Q: What chemical problem does this site pose? The target is a DUF2188 domain-containing protein from Microbacterium, and the binder is a 68-residue minibinder.
Target sequence: MRHPYEVTAFVERGWWLVHAVDVGAQVRVSTLAEVESAARELYARRLGMKLADVAVTIQVYRSTPAAVIRARWIGRVRR
Starting binder sequence: SEAAREMEAAAQRVLDRVRRAPPRDFPRIVNEFFDAFERPYEAGGGSLEVFAIFWRYYQRIRDHIDRQ

Modelled complex:
Amino acid sequence: MRHPYEVTAFVERGWWLVHAVDVGAQVRVSTLAEVESAARELYARRLGMKLADVAVTIQVYRSTPAAVIRARWIGRVRR
Amino acid sequence: SEAAREMEAAAQRVLDRVRRAPPRDFPRIVNEFFDAFERPYEAGGGSLEVFAIFWRYYQRIRDHIDRQ
């Protein structure tokens, strides 16, 4: 099984933030349909890999980065 | 950019505070970190430069909190 690289995608006003977690890189895309291909390209470029060799696992959020990350983290911290 | 400089300065201050704070203060400090991120990030319709800085400091703050 190929190693899947982690991706989170967040909705913005009229675009999506694609965050390649394992390499700390981001790219903007216009539609949800573009997220996977953009994420794979970002990883391929950053890691010097062939695009065909890049597998990703994607978490998609229909909220902004601040809303999602704060909610998940602050709940953990309060315990 | 100005937003990036603002974000980095605020994030560094939060990191310094969390390193000296007792665990009971962590939720308040974490909320302040996110408050410091939202304005510069949203000012231009979502700055990837500001997000990248945010993510770097988020990881450092999270790692510190997780060690306590």
């Amino acid at each position: 099984m190929r190693h899947p690289y982690e991706v989170t995608a967040f909705v913005e006003r009229g675009w999506w933030l694609v965050h390649a977690v394992d390499v700390g890189a981001q790219v903007r895309v216009s539609t949800l349909a573009e997220v996977e291909s953009a994420a794979r390209e970002l990883y391929a470029r950053r890691l010097g890999m062939k695009l065909a060799d890049v597998a990703v696992t994607i978490q998609v959020y229909r909220s902004t980065p601040a809303a999602v990350i704060r909610a998940r983290w602050i709940g953990r911290v309060r315990r | 950019s100005e937003a990036a400089r603002e974000m980095e300065a605020a994030a560094q201050r939060v990191l310094d505070r969390v390193r000296r704070a007792p665990p009971r203060d962590f939720p308040r400090i974490v909320n302040e970190f996110f408050d410091a991120f939202e304005r510069p990030y949203e000012a231009g319709g979502g700055s990837l430069e500001v997000f990248a800085i945010f993510w770097r400091y988020y990881q450092r703050i999270r790692d510190h909190i997780d060690r306590q």

A: The site is mixed. One target helix offers greasy surface, with Ala66, Ile69 and Trp73, but it also carries Arg70 and Arg76. Beside it, target strands add Leu17 and His19 along with polar or charged Glu12, Gln26 and Arg28. A binder has to cover the greasy patches and still give the charged groups partners. Everything said here, structures and outcomes alike, comes from a computer model's prediction; no assay has measured any of it.

Q: How does the starting binder meet that surface?

A: With two helices, in the modelled complex. On helix 2, Phe34 lies against target Ile69, Arg70 and Trp73, while Asp35 and Glu38 form salt bridges with target Arg70. Tyr41, near that helix's end, touches target Glu12, Leu17 and Pro65 and hydrogen-bonds to Glu12. On helix 3, Leu48, Phe51 and Trp55 cover the strands, and Asp66 pairs with target Arg76. Each trial edits the best design so far, called the parent, and only a variant predicted to bind better replaces it.

Q: Trial 1 makes two swaps, F33L on helix 2 and R62L on helix 3. Rank them against the parent: which is predicted to bind the target more strongly?

A: The variant, by a plain margin, so it becomes the parent with both swaps. Phe33 touched target Trp73, and Leu33 has no steady target contact. Arg62 also lay against Trp73; Leu62 keeps that contact and adds target Arg76. A likely reason is that an uncharged, greasy side chain suits Trp73 and avoids placing a positive charge near Arg76. A few neighbouring contacts disappear, including Tyr58 with Trp73, and the two swaps can't be credited separately.

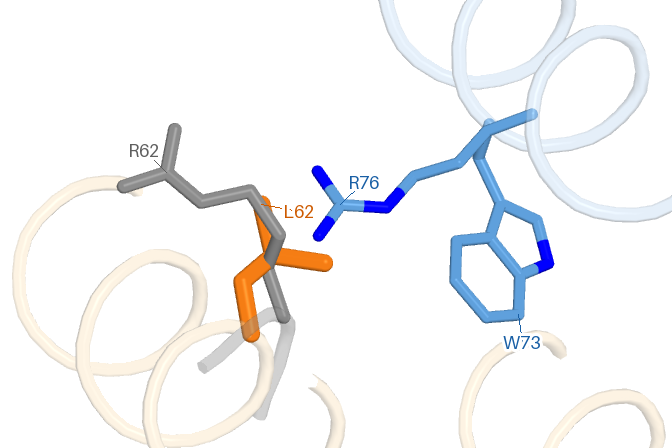
R62L in close-up, with the old side chain in gray, the new one in orange, and target Trp73 and Arg76 in blue. Throughout, dashed lines are the polar contacts of just the one model drawn; only those that persist from model to model count as bonds in the text.

Q: Trial 2 swaps V30Q and F34I, both on helix 2. Is predicted binding impaired?

A: Yes, severely, and the parent stays. In the parent, Val30 rests on target Trp73, and Phe34 covers Ile69, Arg70 and Trp73. The variant's placement is too uncertain for its new contacts to be read. Gln30 brings a polar group to a greasy contact and Ile34 gives up an aromatic ring, so either could plausibly hurt; the trial can't separate them.

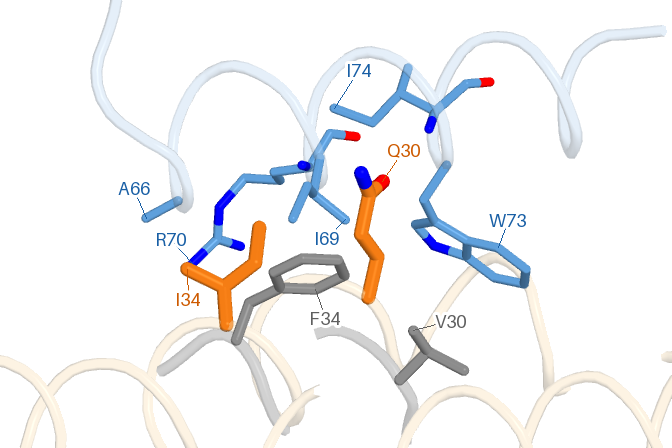
F34I and V30Q, with the variant laid onto the earlier design's pose near target Ala66, Ile69, Arg70, Trp73 and Ile74.

Q: Trial 3 is a single swap on helix 3, Y58F. How does it look for binding?

A: Poor: the model predicts a large loss, and the parent stays. Tyr58 sits against target Ile69. Phe58 keeps that contact and adds Trp73, while binder Leu48 gains target Arg28. The contacts therefore don't explain the result. The swap removes only a hydroxyl, and the parent shows no hydrogen bond from it to the target.

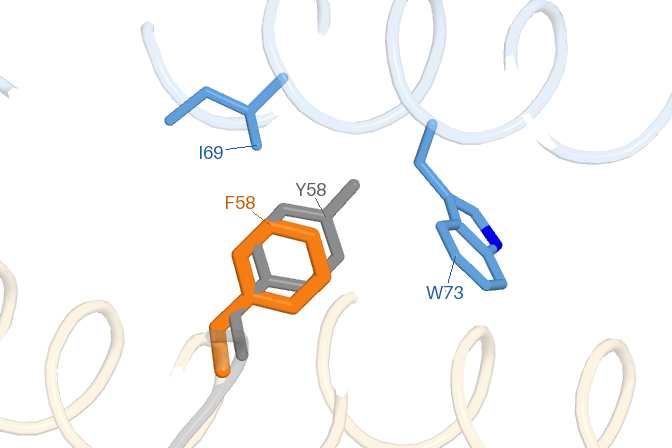
Y58F in close-up, with target Ile69 and Trp73.

Q: Trial 4 swaps F51I and W55F on helix 3. Which is predicted to bind more strongly, the variant or the parent?

A: The parent, by a wide margin. Its Phe51 reaches target Phe10, Leu17, His19, Gln26, Pro65 and Ile69. Its Trp55 touches His19 and Ile69 and hydrogen-bonds to His19. The model can't place the variant reliably. Phe55 has no group to make that hydrogen bond, which may matter, but Ile51 changes a broad contact at the same time, so the blame stays shared.

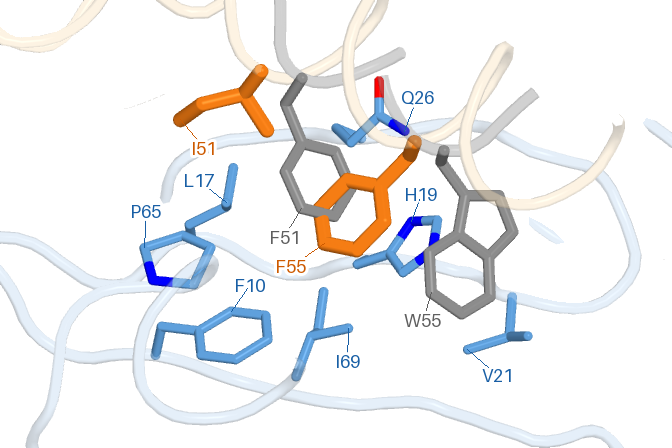
F51I and W55F in close-up, with target Phe10, Leu17, His19, Val21, Gln26, Pro65 and Ile69.

Q: Trial 5 changes position 51 alone, F51V. Is predicted binding impaired?

A: Yes, heavily, and the parent is unchanged. Phe51 touches six target residues, from Phe10 and Leu17 on one side to Pro65 and Ile69 on the other. Val51 gives no dependable pose from which to read contacts. Valine is greasy too, but smaller and without a ring, so it probably can't fill the same space. Here the loss belongs to position 51 alone.

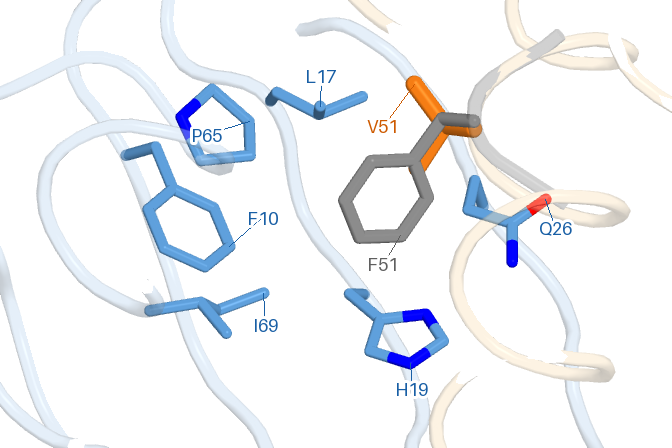
F51V in close-up, with target Phe10, Leu17, His19, Gln26, Pro65 and Ile69.

Q: Trial 6 swaps P27N, at the start of helix 2, and L48Q, on helix 3. How does the pair look for binding?

A: Poor, with a large predicted drop; the parent stays. Pro27 touches target Val77, and Leu48 touches Trp15, Leu17, Gln26 and Val27. Once both are changed, the interface can't be modelled with confidence. Both swaps put a polar amide where the parent has a greasy contact, which is a plausible cause, though neither swap can be singled out.

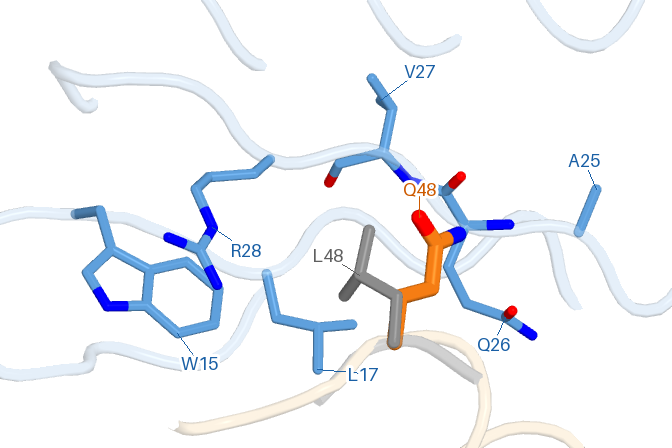
L48Q, with the variant laid onto the earlier design's pose near target Trp15, Leu17, Ala25, Gln26, Val27 and Arg28.

Q: Trial 7 returns to helix 2 with F34M alone. Rank it against the parent: which is predicted to bind more strongly?

A: The parent, by far. Met34 still touches target Ile69 and Arg70 and picks up Ala66, but it loses Trp73. Nearby, Asn31 drops its hydrogen bond to target Arg70, and Trp55 leaves Ile69. Methionine is greasy and long but has no aromatic ring, so the ring itself may be what this spot favors.

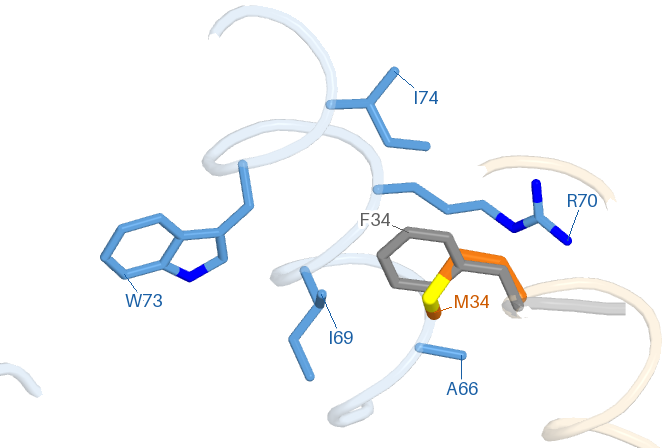
F34M in close-up, with target Ala66, Ile69, Arg70, Trp73 and Ile74.

Q: Trial 8 swaps Y41M on helix 2 and D66Q on helix 3. Is predicted binding impaired?

A: Yes, strongly, so the parent is kept. Tyr41 hydrogen-bonds to target Glu12 while touching Leu17 and Pro65, and Asp66 forms a salt bridge with target Arg76. The variant's contacts can't be read with any confidence. Both swaps take away a polar feature: Met41 has no hydroxyl, and Gln66 has no charge to set against Arg76. Either loss could be responsible.

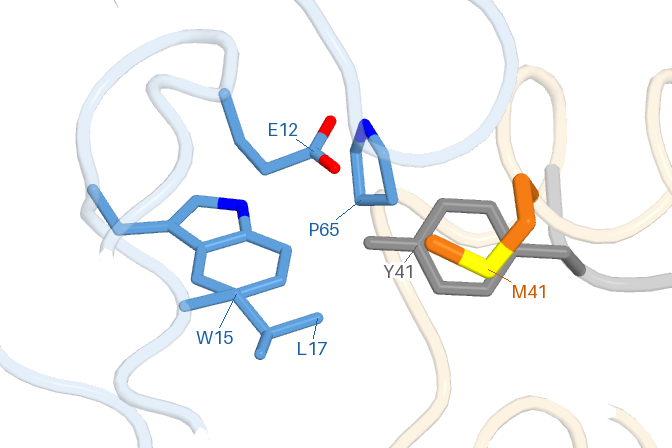
Y41M, with the variant laid onto the earlier design's pose near target Glu12, Trp15, Leu17 and Pro65.

Q: Trial 9 swaps D35A on helix 2 and F51I on helix 3. How do they look for binding?

A: Poor: a large loss is predicted, and the parent stays. Asp35 forms a salt bridge with target Arg70, and alanine can't, having no charge. Phe51 again gives up its broad contact with the strands and the target helix. The variant has no trustworthy pose, and with two contacts changed at once, the cost of losing Asp35 can't be isolated.

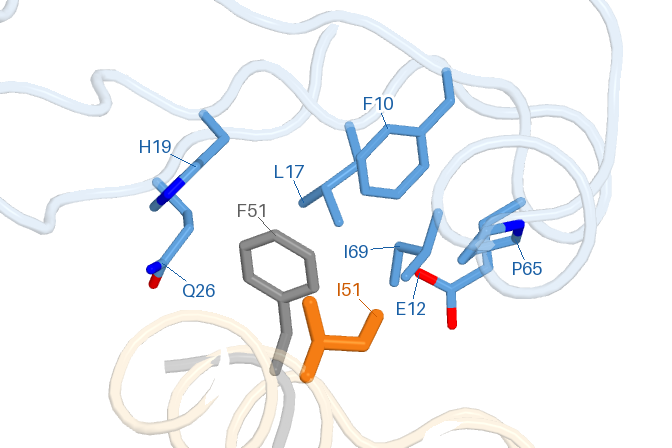
F51I in close-up, with target Phe10, Glu12, Leu17, His19, Gln26, Pro65 and Ile69.

Q: Trial 10 swaps F51V and L62M, both on helix 3. Which is predicted to bind more strongly, the variant or the parent?

A: The parent, by a wide margin. F51V alone was already predicted to be very costly, and it is probably enough to account for this result. Leu62 touches target Trp73 and Arg76; Met62 is also greasy and uncharged, but its contacts can't be judged because the pose is unreliable. The trial says little about methionine at 62.

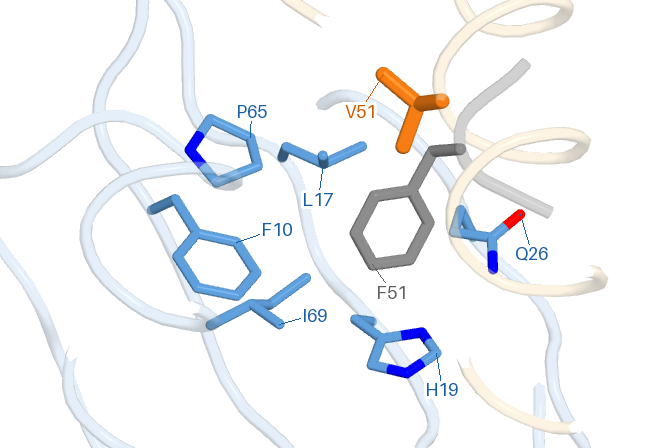
F51V in close-up, with target Phe10, Leu17, His19, Gln26, Pro65 and Ile69.

Q: Trial 11 swaps F26K and F34A on helix 2. Is predicted binding impaired?

A: Yes, badly, and the parent stays. Phe26 only grazes target Trp73, and Lys26 has no steady contact. Ala34 touches Ala66 and Ile69 but no longer Arg70 or Trp73. The whole binder shifts: Pro27 now meets Trp73, and Tyr41 hydrogen-bonds to the backbone of target Val60, while Asn31 and Glu38 both lose their bonds to Arg70. Alanine is probably too small to hold the place of Phe34, though Lys26 changed as well.

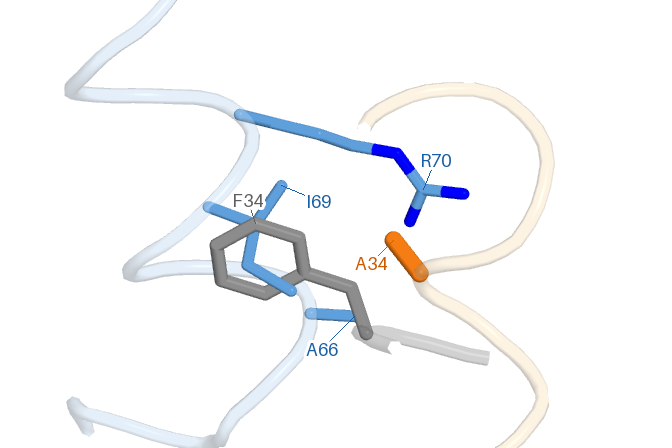
F34A, with the old binder laid onto the new pose near target Ala66, Ile69 and Arg70.

Q: Trial 12 is one swap late in helix 2, P40L. How does it look for binding?

A: Promising: the model predicts a large improvement, so P40L joins F33L and R62L in the parent. Neither Pro40 nor Leu40 has a steady target contact, so any benefit must be indirect. Proline fits poorly within a helix and leucine fits well, so a steadier helix 2 is a reasonable inference. Next to it, Tyr41 keeps its hydrogen bond to target Glu12 and gains one to Arg28, though it no longer lies against Glu12 or Leu17. Glu42 now touches Thr64 and hydrogen-bonds to the backbone of target Ala66. Leu48 lets go of Trp15.

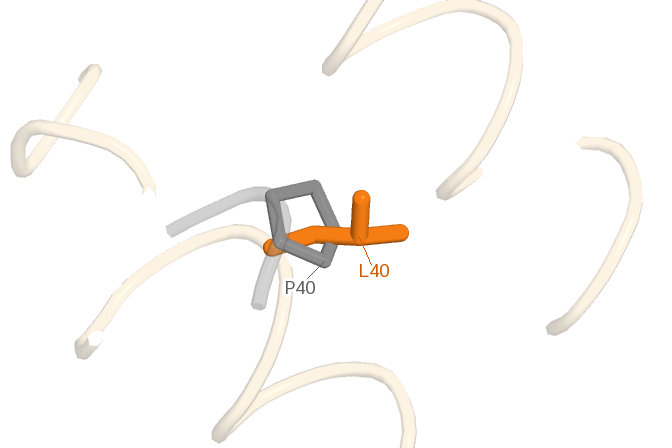
P40L in close-up, with no target residue close enough to be drawn.

Q: Trial 13 swaps F51V and L62E on helix 3, now in the new parent. Which is predicted to bind more strongly?

A: The parent, by far. Its Phe51 now touches target Leu17, His19, Gln26 and Pro65, and its Leu62 touches Trp73 and Arg76. The variant can't be placed dependably. Valine at 51 was very costly on its own in the earlier parent, so it may well explain this loss too. Whether Glu62 could pair with Arg76, or would suffer beside greasy Trp73, remains open.

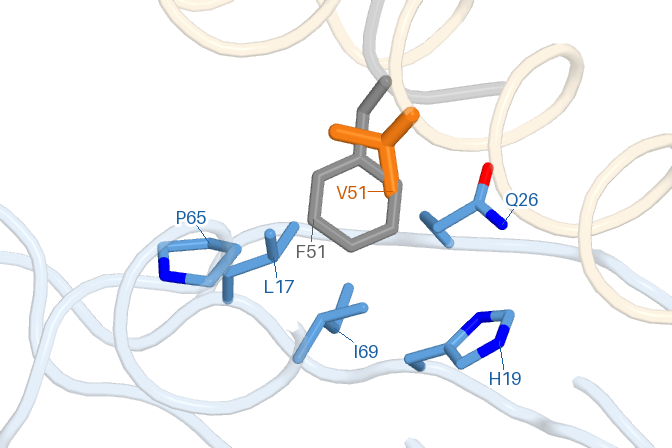
F51V in close-up, with target Leu17, His19, Gln26, Pro65 and Ile69.

Q: Trial 14 swaps F34A on helix 2 and L48V on helix 3. Is predicted binding impaired?

A: Yes, by a large amount, and the parent stays. Ala34 gives up target Ile69 and Trp73, keeping Arg70 and adding Ala66. Val48 keeps Gln26 but loses Val27 and Arg28. Asn31 also loses its bond to Arg70, and Tyr41 loses both of its hydrogen bonds. A new salt bridge from Glu42 to target Arg13 doesn't make up for this in the prediction. Both new side chains are smaller, which probably leaves greasy surface less well covered; their shares can't be separated.

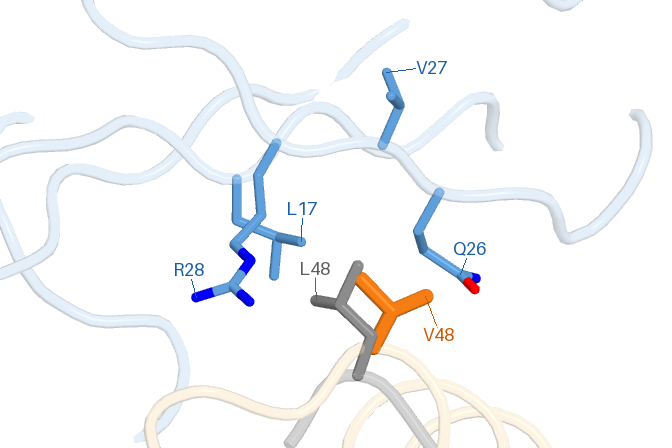
L48V in close-up, with target Leu17, Gln26, Val27 and Arg28.

Q: Trial 15 swaps two neighbours on helix 2, F37K and E38D. How do they look for binding?

A: Poor, with a severe predicted loss; the parent is kept. Phe37 covers target Pro65 and Ala66, and Glu38 forms a salt bridge with Arg70. The new arrangement can't be read reliably. Lys37 puts a positive charge where the parent makes a greasy contact, a likely problem. Asp38 keeps the negative charge on a shorter side chain, and its own effect is unknown.

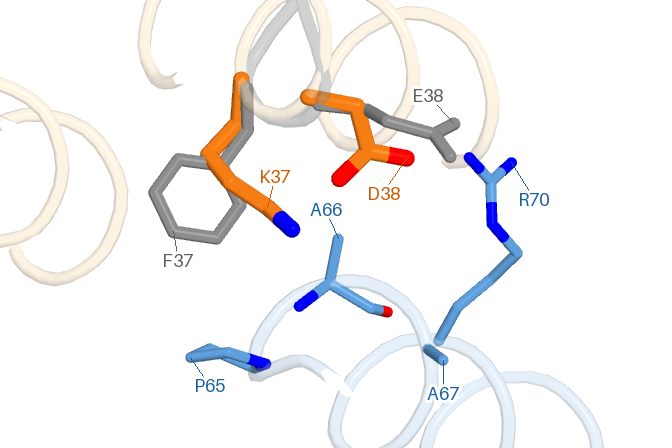
F37K and E38D, with the variant laid onto the earlier design's pose near target Pro65, Ala66, Ala67 and Arg70.

Q: Trial 16 swaps P27R on helix 2 and L48M on helix 3. Rank them against the parent: which is predicted to bind more strongly?

A: The parent, by a plain rather than a large margin. Arg27 loses Pro27's contact with target Val77 and sits close to target Arg79, where two positive charges should repel. Met48 keeps Gln26, Val27 and Arg28 and adds Leu17. Phe51 gains Phe10 and Ile69, but Trp55 loses its hydrogen bond to the backbone of target Val21. The charge clash is the likelier fault, though the pair was tried only together.

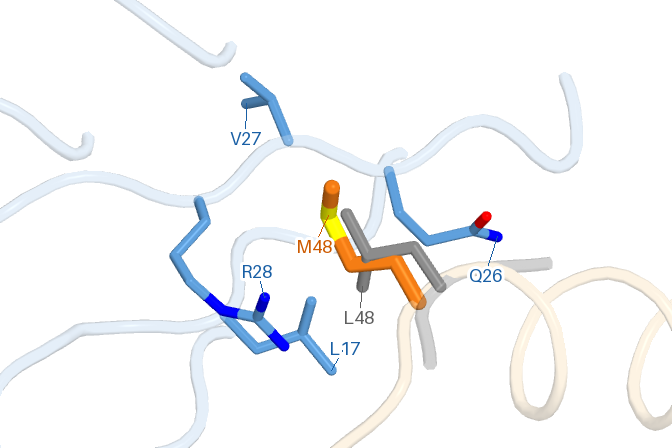
L48M in close-up, with target Leu17, Gln26, Val27 and Arg28.

Q: Trial 17 changes position 41 alone, Y41I. Is predicted binding impaired?

A: Yes, plainly, though not drastically; the parent stays. Tyr41 hydrogen-bonds to target Glu12 and Arg28 and rests on Pro65. Ile41 keeps only the Pro65 contact, since its side chain has no polar group. Ser47 picks up a hydrogen bond to Arg28, but Glu42 loses its contacts with Thr64 and Ala66. The lost hydrogen bonds probably account for much of the drop.

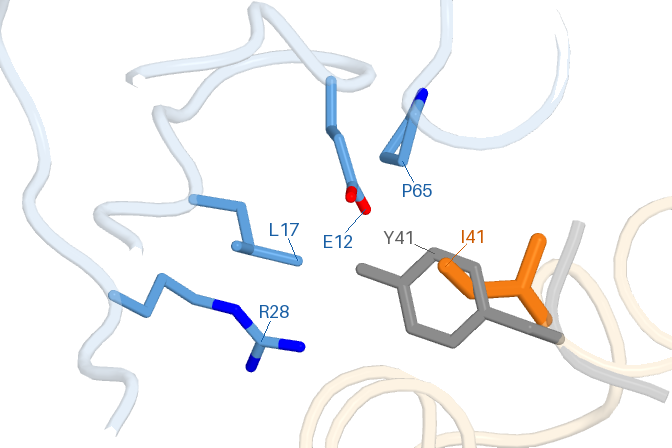
Y41I in close-up, with target Glu12, Leu17, Arg28 and Pro65.

Q: Trial 18 tries the same position with Y41H. How does it look for binding?

A: Poor: the predicted loss is large, and the parent holds. His41 is polar and has a ring, yet the model finds no dependable pose, so its contacts with Glu12, Arg28 and Pro65 can't be checked. Histidine is smaller than tyrosine and lacks its hydroxyl, so it may not replace both the greasy contact and the hydrogen bonds.

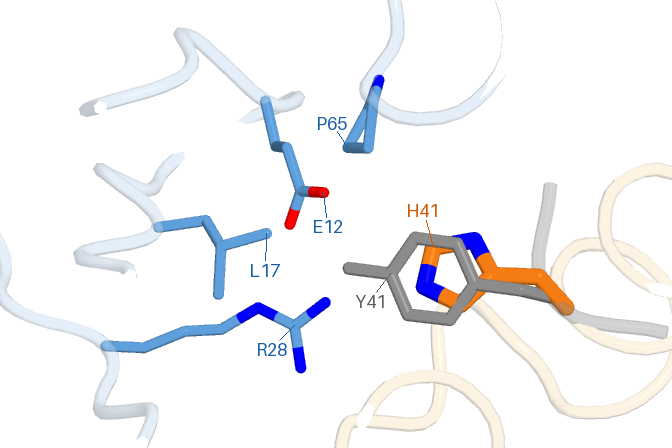
Y41H, with the variant laid onto the earlier design's pose near target Glu12, Leu17, Arg28 and Pro65.

Q: Trial 19 swaps Y41N on helix 2 and L48F on helix 3. Which is predicted to bind more strongly, the variant or the parent?

A: The parent, by a wide margin. Asn41 is polar but small and has no ring to lie against target Pro65, a plausible weakness. Phe48 replaces a leucine that touches Gln26, Val27 and Arg28, and may be too bulky there. With no reliable pose, the two effects can't be told apart.

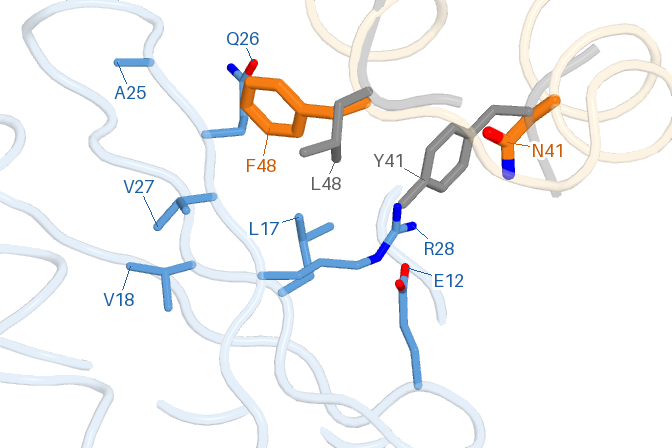
L48F and Y41N, with the variant laid onto the earlier design's pose near target Glu12, Leu17, Val18, Ala25, Gln26, Val27 and Arg28.

Q: Which design is best overall?

A: The parent from trial 12, which carries F33L, R62L and P40L. It is predicted to bind far better than the start, and its modelled interface is confident.
Final binder sequence: SEAAREMEAAAQRVLDRVRRAPPRDFPRIVNELFDAFERLYEAGGGSLEVFAIFWRYYQRILDHIDRQ

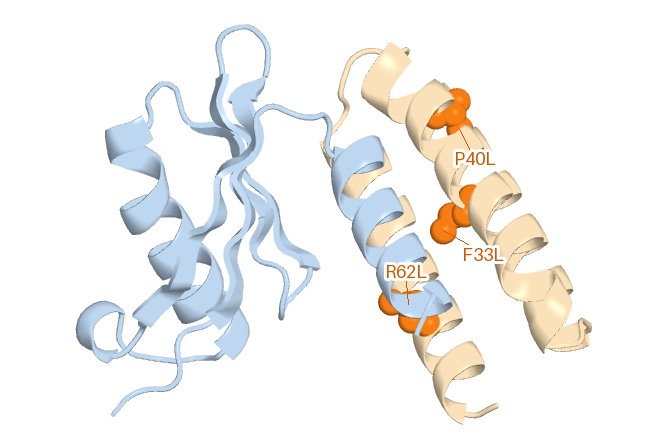
The whole final complex, with the target in pale blue, the binder in pale orange, and the side chains that differ from the start as orange spheres.

Q: So what does this target want from a binder?

A: The predictions favor large aromatic side chains at the centre. Phe51 is the clearest case: valine alone is very costly, and every other trial that changes it also fails. Phe34 is similar: methionine alone is very costly, and isoleucine and alanine fail in company. Position 41 favors tyrosine, which combines greasy contact with hydrogen bonds to target Glu12 and Arg28; isoleucine costs less than histidine, but both lose. Keep Tyr58 too, though the contacts don't show why.

Around that core, a greasy side chain seems to suit position 48, and leucine at 62 suits Trp73 beside Arg76, but neither position was tested alone. Negative charges at 35, 38 and 66 face target arginines and look worth keeping, again with doubt because their swaps came in pairs. Avoid adding positive charge near Arg79 or against the greasy patch at Pro65 and Ala66. Finally, look beyond direct contacts: replacing Pro40 within helix 2 brought a large predicted gain without touching the target.